# Matching an antibody to a mixed-charge site on a CBS domain protein

This site on a bacterial CBS domain-containing protein mixes acidic loops and lysines with hydrophobic strand residues. Covering charged groups costs them their water, so a binder must offer polar partners while also fitting the nonpolar surface between them.

Target sequence: MPEPEQVTRVKDVMRKDVVTIDGTATIIDALHLMTENSIKSLVITPHSETDAYGIVTFTDIAKKIVASDERIEMLNVFDIMTKPCIAVRGNLNIRYAVKLLTDLNISRAIVVDGDILKGIVSLSDIIKMLTKGIK

Starting antibody Fv: VH: EVQLVESGGGLVQPGGSLRLSCAASGYSIIYRRTHWVRQAPGKGLEWIGGIYPKEGEIIFSPKFKGRFTISADTSKNTAYLQMNSLRAEDTAVYYCARVGYTGELDYWGQGTLVTVSS VL: DIQMTQSPSSLSASVGDRVTITCRASSSDDRLVIHWYQQKPGKAPKLLIYSTRLLQSGVPSRFSGSRSGTDFTLTISSLQPEDFATYYCQQSDDYYTFGQGTKVEIK

The predicted pose of the binder on its target:
Amino acid sequence: MPEPEQVTRVKDVMRKDVVTIDGTATIIDALHLMTENSIKSLVITPHSETDAYGIVTFTDIAKKIVASDERIEMLNVFDIMTKPCIAVRGNLNIRYAVKLLTDLNISRAIVVDGDILKGIVSLSDIIKMLTKGIK
Amino acid sequence: EVQLVESGGGLVQPGGSLRLSCAASGYSIIYRRTHWVRQAPGKGLEWIGGIYPKEGEIIFSPKFKGRFTISADTSKNTAYLQMNSLRAEDTAVYYCARVGYTGELDYWGQGTLVTVSS
Amino acid sequence: DIQMTQSPSSLSASVGDRVTITCRASSSDDRLVIHWYQQKPGKAPKLLIYSTRLLQSGVPSRFSGSRSGTDFTLTISSLQPEDFATYYCQQSDDYYTFGQGTKVEIK
Repeated sequence: MPEPEQVTRVKDVMRKDVVTIDGTATIIDALHLMTENSIKSLVITPHSETDAYGIVTFTDIAKKIVASDERIEMLNVFDIMTKPCIAVRGNLNIRYAVKLLTDLNISRAIVVDGDILKGIVSLSDIIKMLTKGIK
Repeated sequence: EVQLVESGGGLVQPGGSLRLSCAASGYSIIYRRTHWVRQAPGKGLEWIGGIYPKEGEIIFSPKFKGRFTISADTSKNTAYLQMNSLRAEDTAVYYCARVGYTGELDYWGQGTLVTVSS
Repeated sequence: DIQMTQSPSSLSASVGDRVTITCRASSSDDRLVIHWYQQKPGKAPKLLIYSTRLLQSGVPSRFSGSRSGTDFTLTISSLQPEDFATYYCQQSDDYYTFGQGTKVEIK
């Protein structure tokens, strides 16, 4: 694939239709929200200006169900979420975003501008964008 | 509870100046964005600009650059809209609003009326 | 910047009707999201829907948001008397721009 004339940045490939949920919501509510929106992850917004973003995925929920005897109806999002979640800026060159994600062995990061959640960037979204011109 | 209260509106002559205040309570404006939106009588909503005090970032709608400035006094938890060289078309209700984590305007003040008449 | 064109500019409907308001974005970016606000006469706007389809806390479930291409839709499934208001869409991706508003009148 030839290099683009401009640097491709996280904001050019990220998903902007981020779905959020409160950390006190039940995992049942989270699963319904994921299903209704055909998505596999939710972002937990900060409870205060000194708090951090969190993230919860289908994979996190599945691991918790498999790994423990806890009933899913007894769990809340804060029981499973990763907090803080990894965040990047929209202007980051996607090559460094890929390196960061692969070095940390994670599939996605949130994209922020100060206090504003701008989106989610994933390895799959980056790969899809990079391979459109090859096939 | 989050509240925003605008003040400083009133009657002013064309060419005059006015400073509006947006006093916030229930949160610290340092870590959040505060935006200004106006609405002329019988008209729609018009975004003016905003401030993010933590990073000193100020943004404006291209329409409003030049005559209006935005500032904040974080010790008073208050944002300001300075309006200069006022014209009749600047007559409107002026709102301040907090920007939510996903870019929406989640809390609004009740507005303050600015009337510019000769 | 991104322009938001709202239609219709006004409509009249009866209690119980399904009402649809459309907002068209000038951007072809299929990842764009928007927010919806309700404003009653003499009052400040109130957030209804953020990020295209998410209900703000305390907003009745008869309100919903959706997207098809560059068209964003606010739907009221069964119009109530308290839903008389003007509705605005707004994008926050590139600056902040509002649609021109849709006035909903109850017959």

All structures and outcomes here are computed, and experiments might show otherwise. H: and L: mark the antibody's heavy and light chains, each numbered sequentially, and unprefixed residues belong to the target. Each trial modifies the baseline, the best design so far, and its mutations carry forward only if they improve on it.

## CDR-H3 and the surrounding loops

Trial 1 is H:Glu55Gln + H:Tyr101Phe + L:Arg31Gly. H:Glu55 forms a salt bridge with Arg89, and L:Arg31 hydrogen-bonds to the backbone of Lys11, Asp12 and Met14. H:Tyr101 lies against Thr45, Pro46, Tyr53 and Asp115 and shares a backbone hydrogen bond with Leu117.

The set is predicted to weaken binding. Phenylalanine keeps all but the Tyr53 contact, while the Arg89 bridge and the L:Arg31 hydrogen bonds disappear. Any of these losses could contribute.

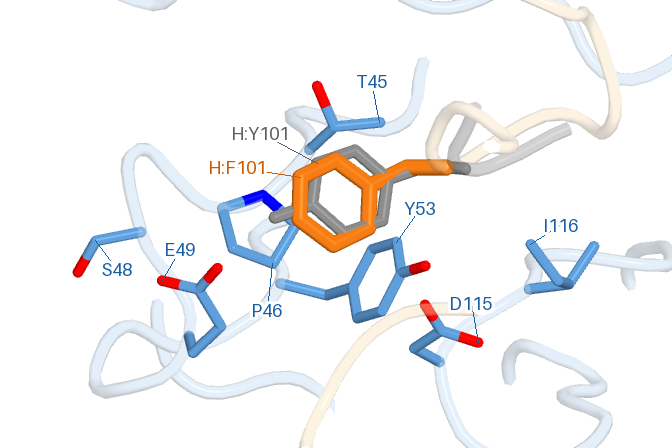
H:Tyr101Phe near Thr45, Pro46, Tyr53 and Asp115, with the old side chain gray, the new one orange and target residues blue. Each close-up shows one of several predicted models, with close polar atoms joined by dashes; a bond that most other predictions lack is treated as absent in the text.

Trial 2, H:Gly103Ala + L:Leu54Met, changes a glycine that grazes Ile116 and a leucine resting on Val19. It outperforms in silico and becomes the baseline. Both new residues make the same contacts as the old, leaving the gain unexplained.

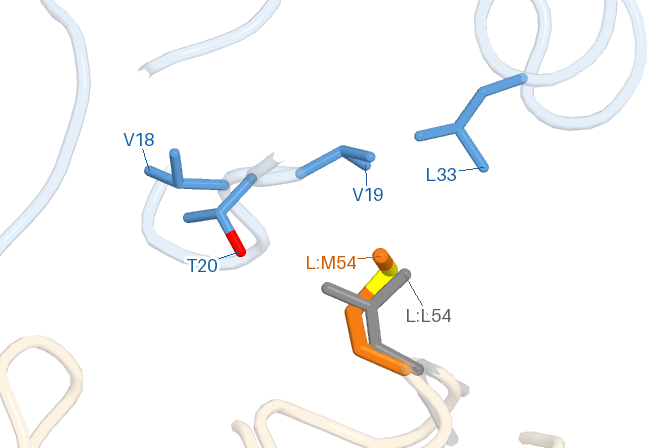
L:Leu54Met beside Val18, Val19 and Thr20.

Trial 3 combines H:Tyr101Arg + L:Tyr50Asp + L:Ser92Phe. Besides the CDR-H3 ring, it replaces a framework tyrosine hydrogen-bonded to Thr20 and a serine just reaching Lys118. Predicted binding weakens sharply. Arginine keeps Thr45, Pro46 and the backbone bond but loses Tyr53 and Asp115, and the Thr20 bond goes too. The phenylalanine's new packing against Lys118 apparently cannot compensate.

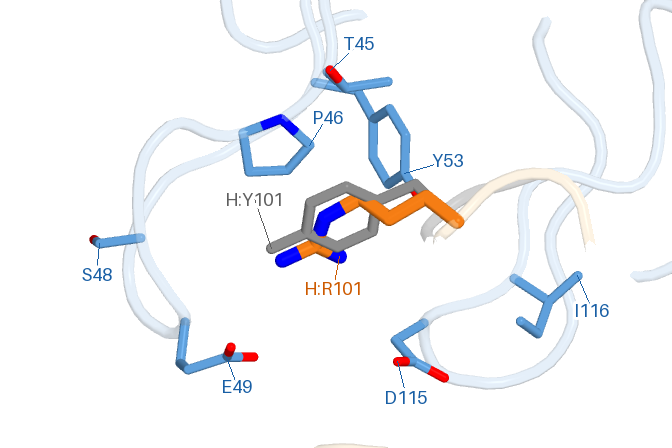
H:Tyr101Arg among Thr45, Pro46, Tyr53 and Asp115.

In trial 4, H:Ile30Leu + H:Gly56Asp alters two positions without lasting target contact. Predicted binding is essentially unchanged, so neither is kept. The replacements also stay clear of the target, which probably explains the tolerance.

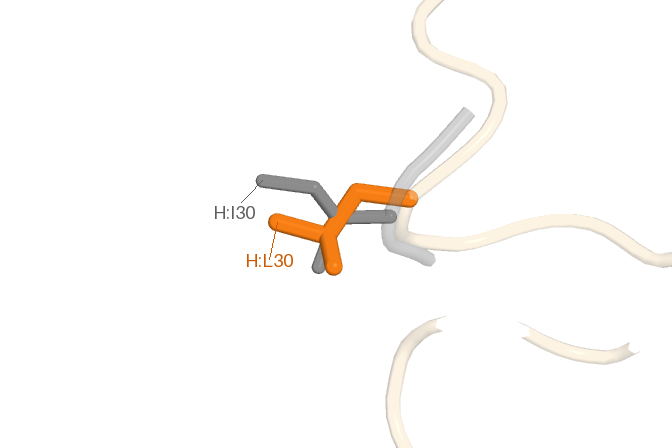
H:Ile30Leu, with no target residue near enough to draw.

Trial 5, H:Tyr101Leu + L:Asp29Leu + L:Tyr50Ser, replaces the ring against Thr45 and Pro46, a salt-bridge partner of Lys16, and the hydrogen-bond partner of Thr20. It underperforms badly in silico. No reliable bound arrangement emerges, so the loss cannot be traced to particular contacts.

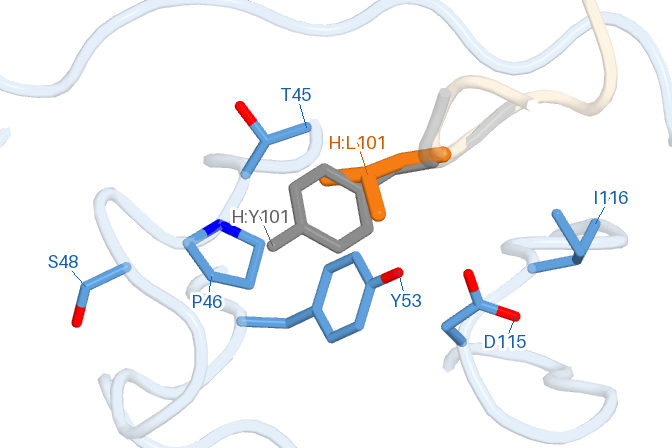
H:Tyr101Leu with Thr45, Pro46, Tyr53 and Asp115.

Trial 6 makes H:Gly56Asp + H:Thr102Leu + L:Asp30Glu. Only the threonine touches the target, lightly, at Thr20 and Leu117. The combination is predicted to strengthen binding, and all three mutations join the baseline.

Leucine settles against Val18 and Leu117, while neither acidic replacement engages the target. Elsewhere, H:Ser28 gains a backbone hydrogen bond to Glu49, and H:Tyr101 loses its Asp115 contact. Burial of more nonpolar surface is a plausible cause, although the leucine is not tested alone.

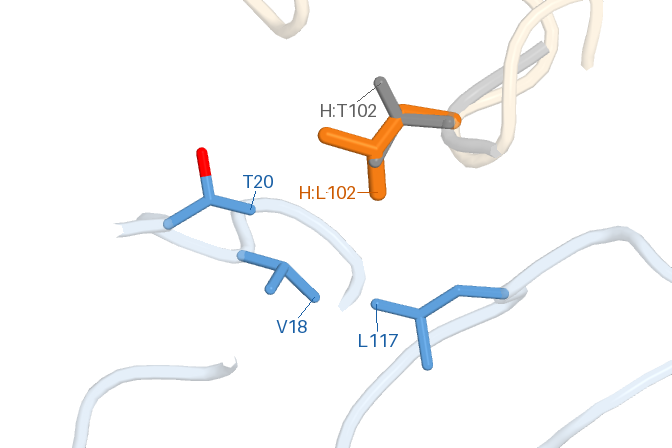
H:Thr102Leu next to Val18, Thr20 and Leu117.

## The Asp115 turn and its neighbors

Trial 7 is H:Arg32Asn + H:Tyr52Gly. The arginine forms a salt bridge with Asp115, while the tyrosine covers Gly114 and Asp115 and hydrogen-bonds to the latter's backbone. Modelled binding is much weaker. Asparagine only brushes Asp115, glycine makes no lasting contact, and H:Arg33 loses its bridge to Asp113, suggesting that the contacts around this turn support one another.

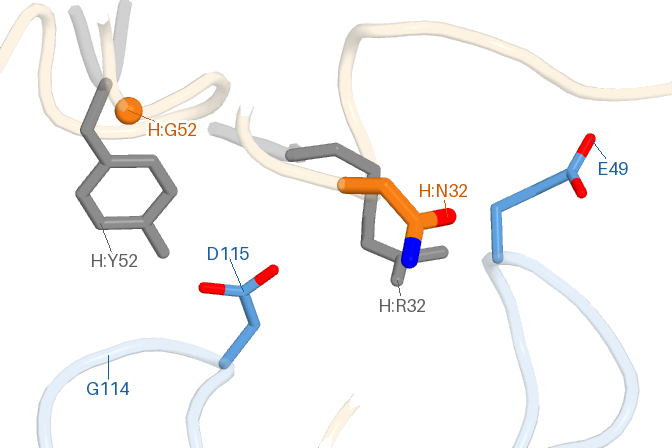
H:Arg32Asn + H:Tyr52Gly near Glu49, Gly114 and Asp115.

Trial 8, H:Leu102Ser + L:Tyr95Pro, changes the leucine on Val18 and Leu117 and a CDR-L3 tyrosine with no stable target contact. The pair underperforms by a wide margin in silico. Serine just reaches Thr20 and Leu117, and proline stays off the target. Lost hydrophobic packing may be responsible, but proline could also distort its loop.

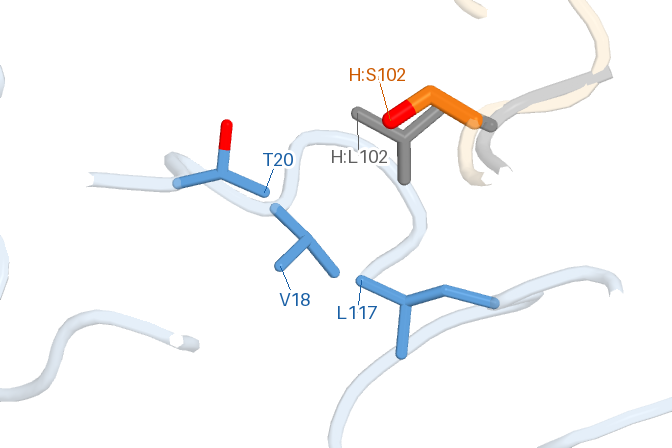
H:Leu102Ser beside Val18, Thr20 and Leu117.

Trial 9 introduces H:Tyr31Arg + H:Arg33Trp. H:Tyr31 leans on Glu49. H:Arg33 forms salt bridges with Asp113 and Asp115, hydrogen-bonds to the Asp113 backbone and touches Ile116. These mutations are predicted to weaken binding greatly.

Tryptophan retains only Ile116, and the new arginine skims Glu49 and Asp115. H:Arg32 and H:Tyr52 also lose their polar bonds to Asp115. The likely cost is leaving two carboxylates without positive partners.

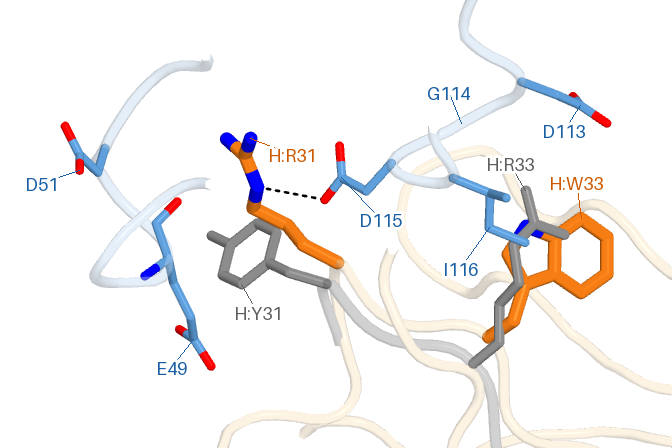
H:Tyr31Arg + H:Arg33Trp around Glu49, Asp113, Asp115 and Ile116.

Trial 10, H:Tyr31Arg + L:Arg53Lys, changes the same tyrosine on Glu49 and an arginine that pairs with Asp17, hydrogen-bonds to Asn37 and sits near Arg15. It roughly ties the baseline in silico and is not kept. The Glu49 and Asn37 contacts survive, and losing the Asp17 bridge may be offset by less repulsion from Arg15. Tolerance of H:Tyr31Arg here points to H:Arg33Trp as the main liability in trial 9.

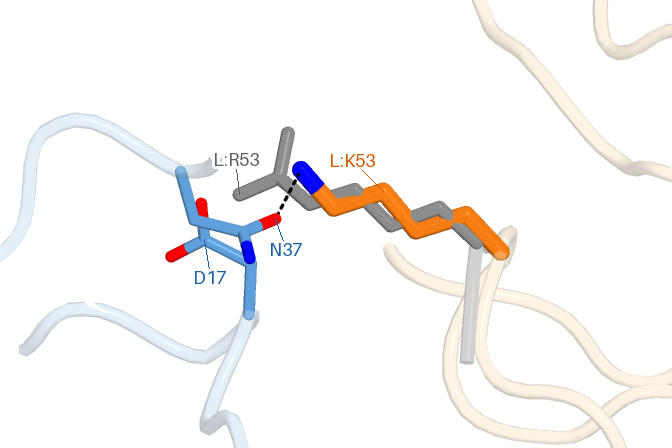
L:Arg53Lys with Asp17 and Asn37.

In trial 11, H:Tyr52Ala + L:Asp29Glu replaces the ring over Gly114 and Asp115 and the aspartate paired with Lys16. Computed binding weakens substantially. Alanine falls short of the turn, and glutamate loses the salt bridge despite keeping the charge. H:Glu55 also ends up near Asp115, possibly adding repulsion.

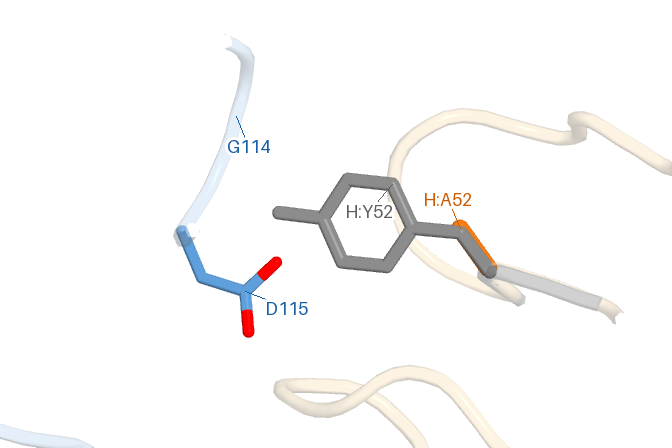
H:Tyr52Ala beside Gly114 and Asp115.

Trial 12, H:Tyr52Lys + L:Arg53Asn, changes that ring together with the arginine contacting Asp17 and Asn37. It strongly underperforms in silico. Lysine gains a salt bridge to Asp115 but gives up the Gly114 contact and the backbone bond, and H:Arg33 loses its bond to the Asp113 backbone. Asparagine holds only Asn37. An extra charge pair seems a poor substitute for the tyrosine's fit, though the light-chain mutation may share the blame.

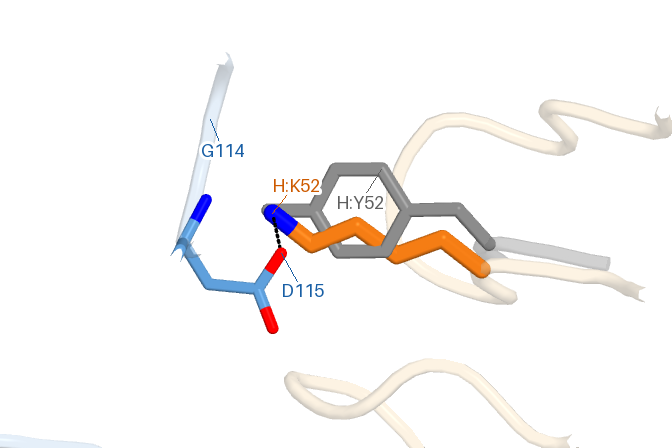
H:Tyr52Lys beside Gly114 and Asp115.

## CDR-H3 and the light-chain flank

Trial 13 is H:Glu104Gln + L:Tyr50Thr. The glutamate has no persistent target contact, and the tyrosine hydrogen-bonds to Thr20. Together they are predicted to strengthen binding, and both are carried forward.

Neither new residue holds on to the target. H:Tyr101 regains Asp115, while H:Leu102 loses Val18 and H:Ser28 loses Glu49. These shifts do not explain the gain, but the Thr20 bond appears dispensable.

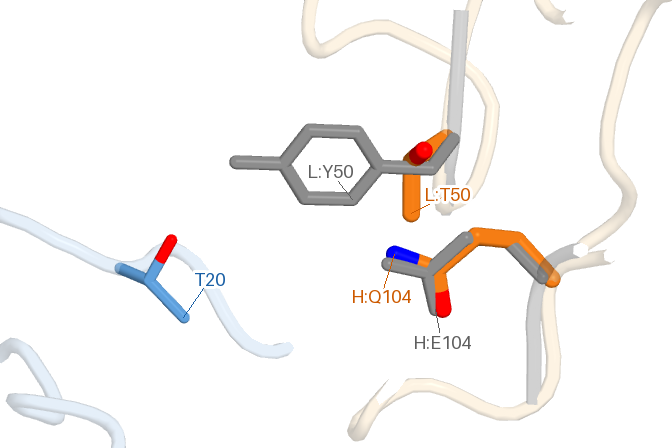
H:Glu104Gln + L:Tyr50Thr, shown with Thr20.

Trial 14 combines H:Arg32Ile + H:Tyr101Gly + L:Val33His. The arginine contacts Glu49 and Asp115, the tyrosine spans Thr45, Pro46, Tyr53 and Asp115, and the valine sits against Lys16 and Asp17. The variant falls far below the baseline in silico, and its placement on the target is uncertain. Removing both a ring and a salt bridge may be too costly, but no dependable contacts confirm this.

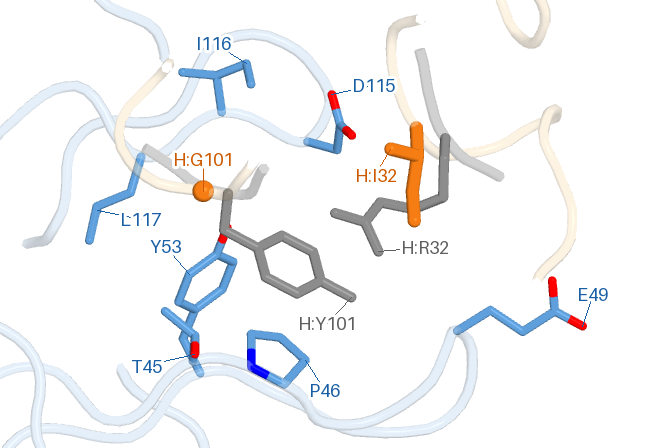
H:Arg32Ile + H:Tyr101Gly near Thr45, Pro46, Glu49, Tyr53 and Asp115.

Trial 15, H:Tyr101Leu + H:Ala103Gly + L:Met54Pro, changes the same tyrosine, the alanine grazing Ile116 and the methionine on Val19. Binding is predicted to weaken. Leucine keeps only Thr45 and the Leu117 backbone bond, glycine still grazes Ile116, and proline leaves Val19 for a faint contact with Asn37. Reduced packing at two sites is a reasonable explanation.

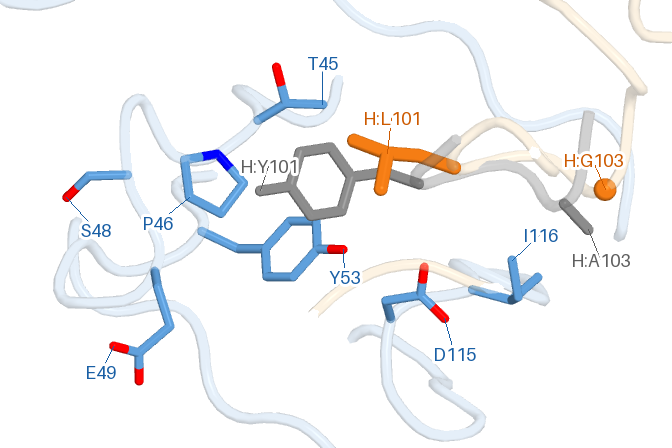
H:Tyr101Leu + H:Ala103Gly with Thr45, Pro46, Tyr53 and Ile116.

## The whole interface

The best design comes from trial 13 and far outperforms the start in silico, with a confidently modelled interface. It carries H:Gly56Asp + H:Thr102Leu + H:Gly103Ala + H:Glu104Gln + L:Asp30Glu + L:Tyr50Thr + L:Leu54Met.

Final sequence: VH: EVQLVESGGGLVQPGGSLRLSCAASGYSIIYRRTHWVRQAPGKGLEWIGGIYPKEDEIIFSPKFKGRFTISADTSKNTAYLQMNSLRAEDTAVYYCARVGYLAQLDYWGQGTLVTVSS VL: DIQMTQSPSSLSASVGDRVTITCRASSSDERLVIHWYQQKPGKAPKLLITSTRMLQSGVPSRFSGSRSGTDFTLTISSLQPEDFATYYCQQSDDYYTFGQGTKVEIK

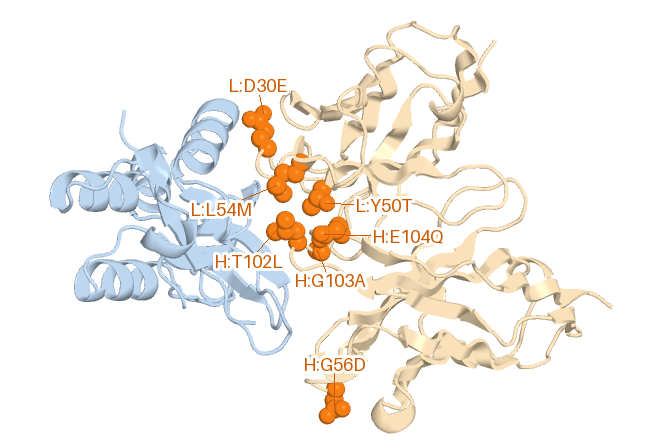
The final complex, with the target pale blue, the binder pale orange and side chains that differ from the start as orange spheres.

The predictions favor arginines at H:32 and H:33 facing the acidic Asp113–Asp115 turn, with tyrosine at H:52 covering it and bonding to its backbone. In CDR-H3, they favor tyrosine at H:101, which reaches more of the target than any reliably modelled replacement, and a nonpolar side chain such as leucine at H:102 against Leu117.

On the light chain, the favored arrangement has aspartates at L:29 and L:93 pairing with Lys16, arginine at L:31 donating hydrogen bonds to the target backbone, and a hydrophobic residue such as methionine at L:54 on Val19. H:31 and L:50 appear more open to change.

Because mutations are always tested in groups, these preferences remain inferences. They argue against replacing the tyrosines at H:52 and H:101, stripping positive charge from H:32 or H:33, or assuming that a suitable charge will serve without suitable geometry.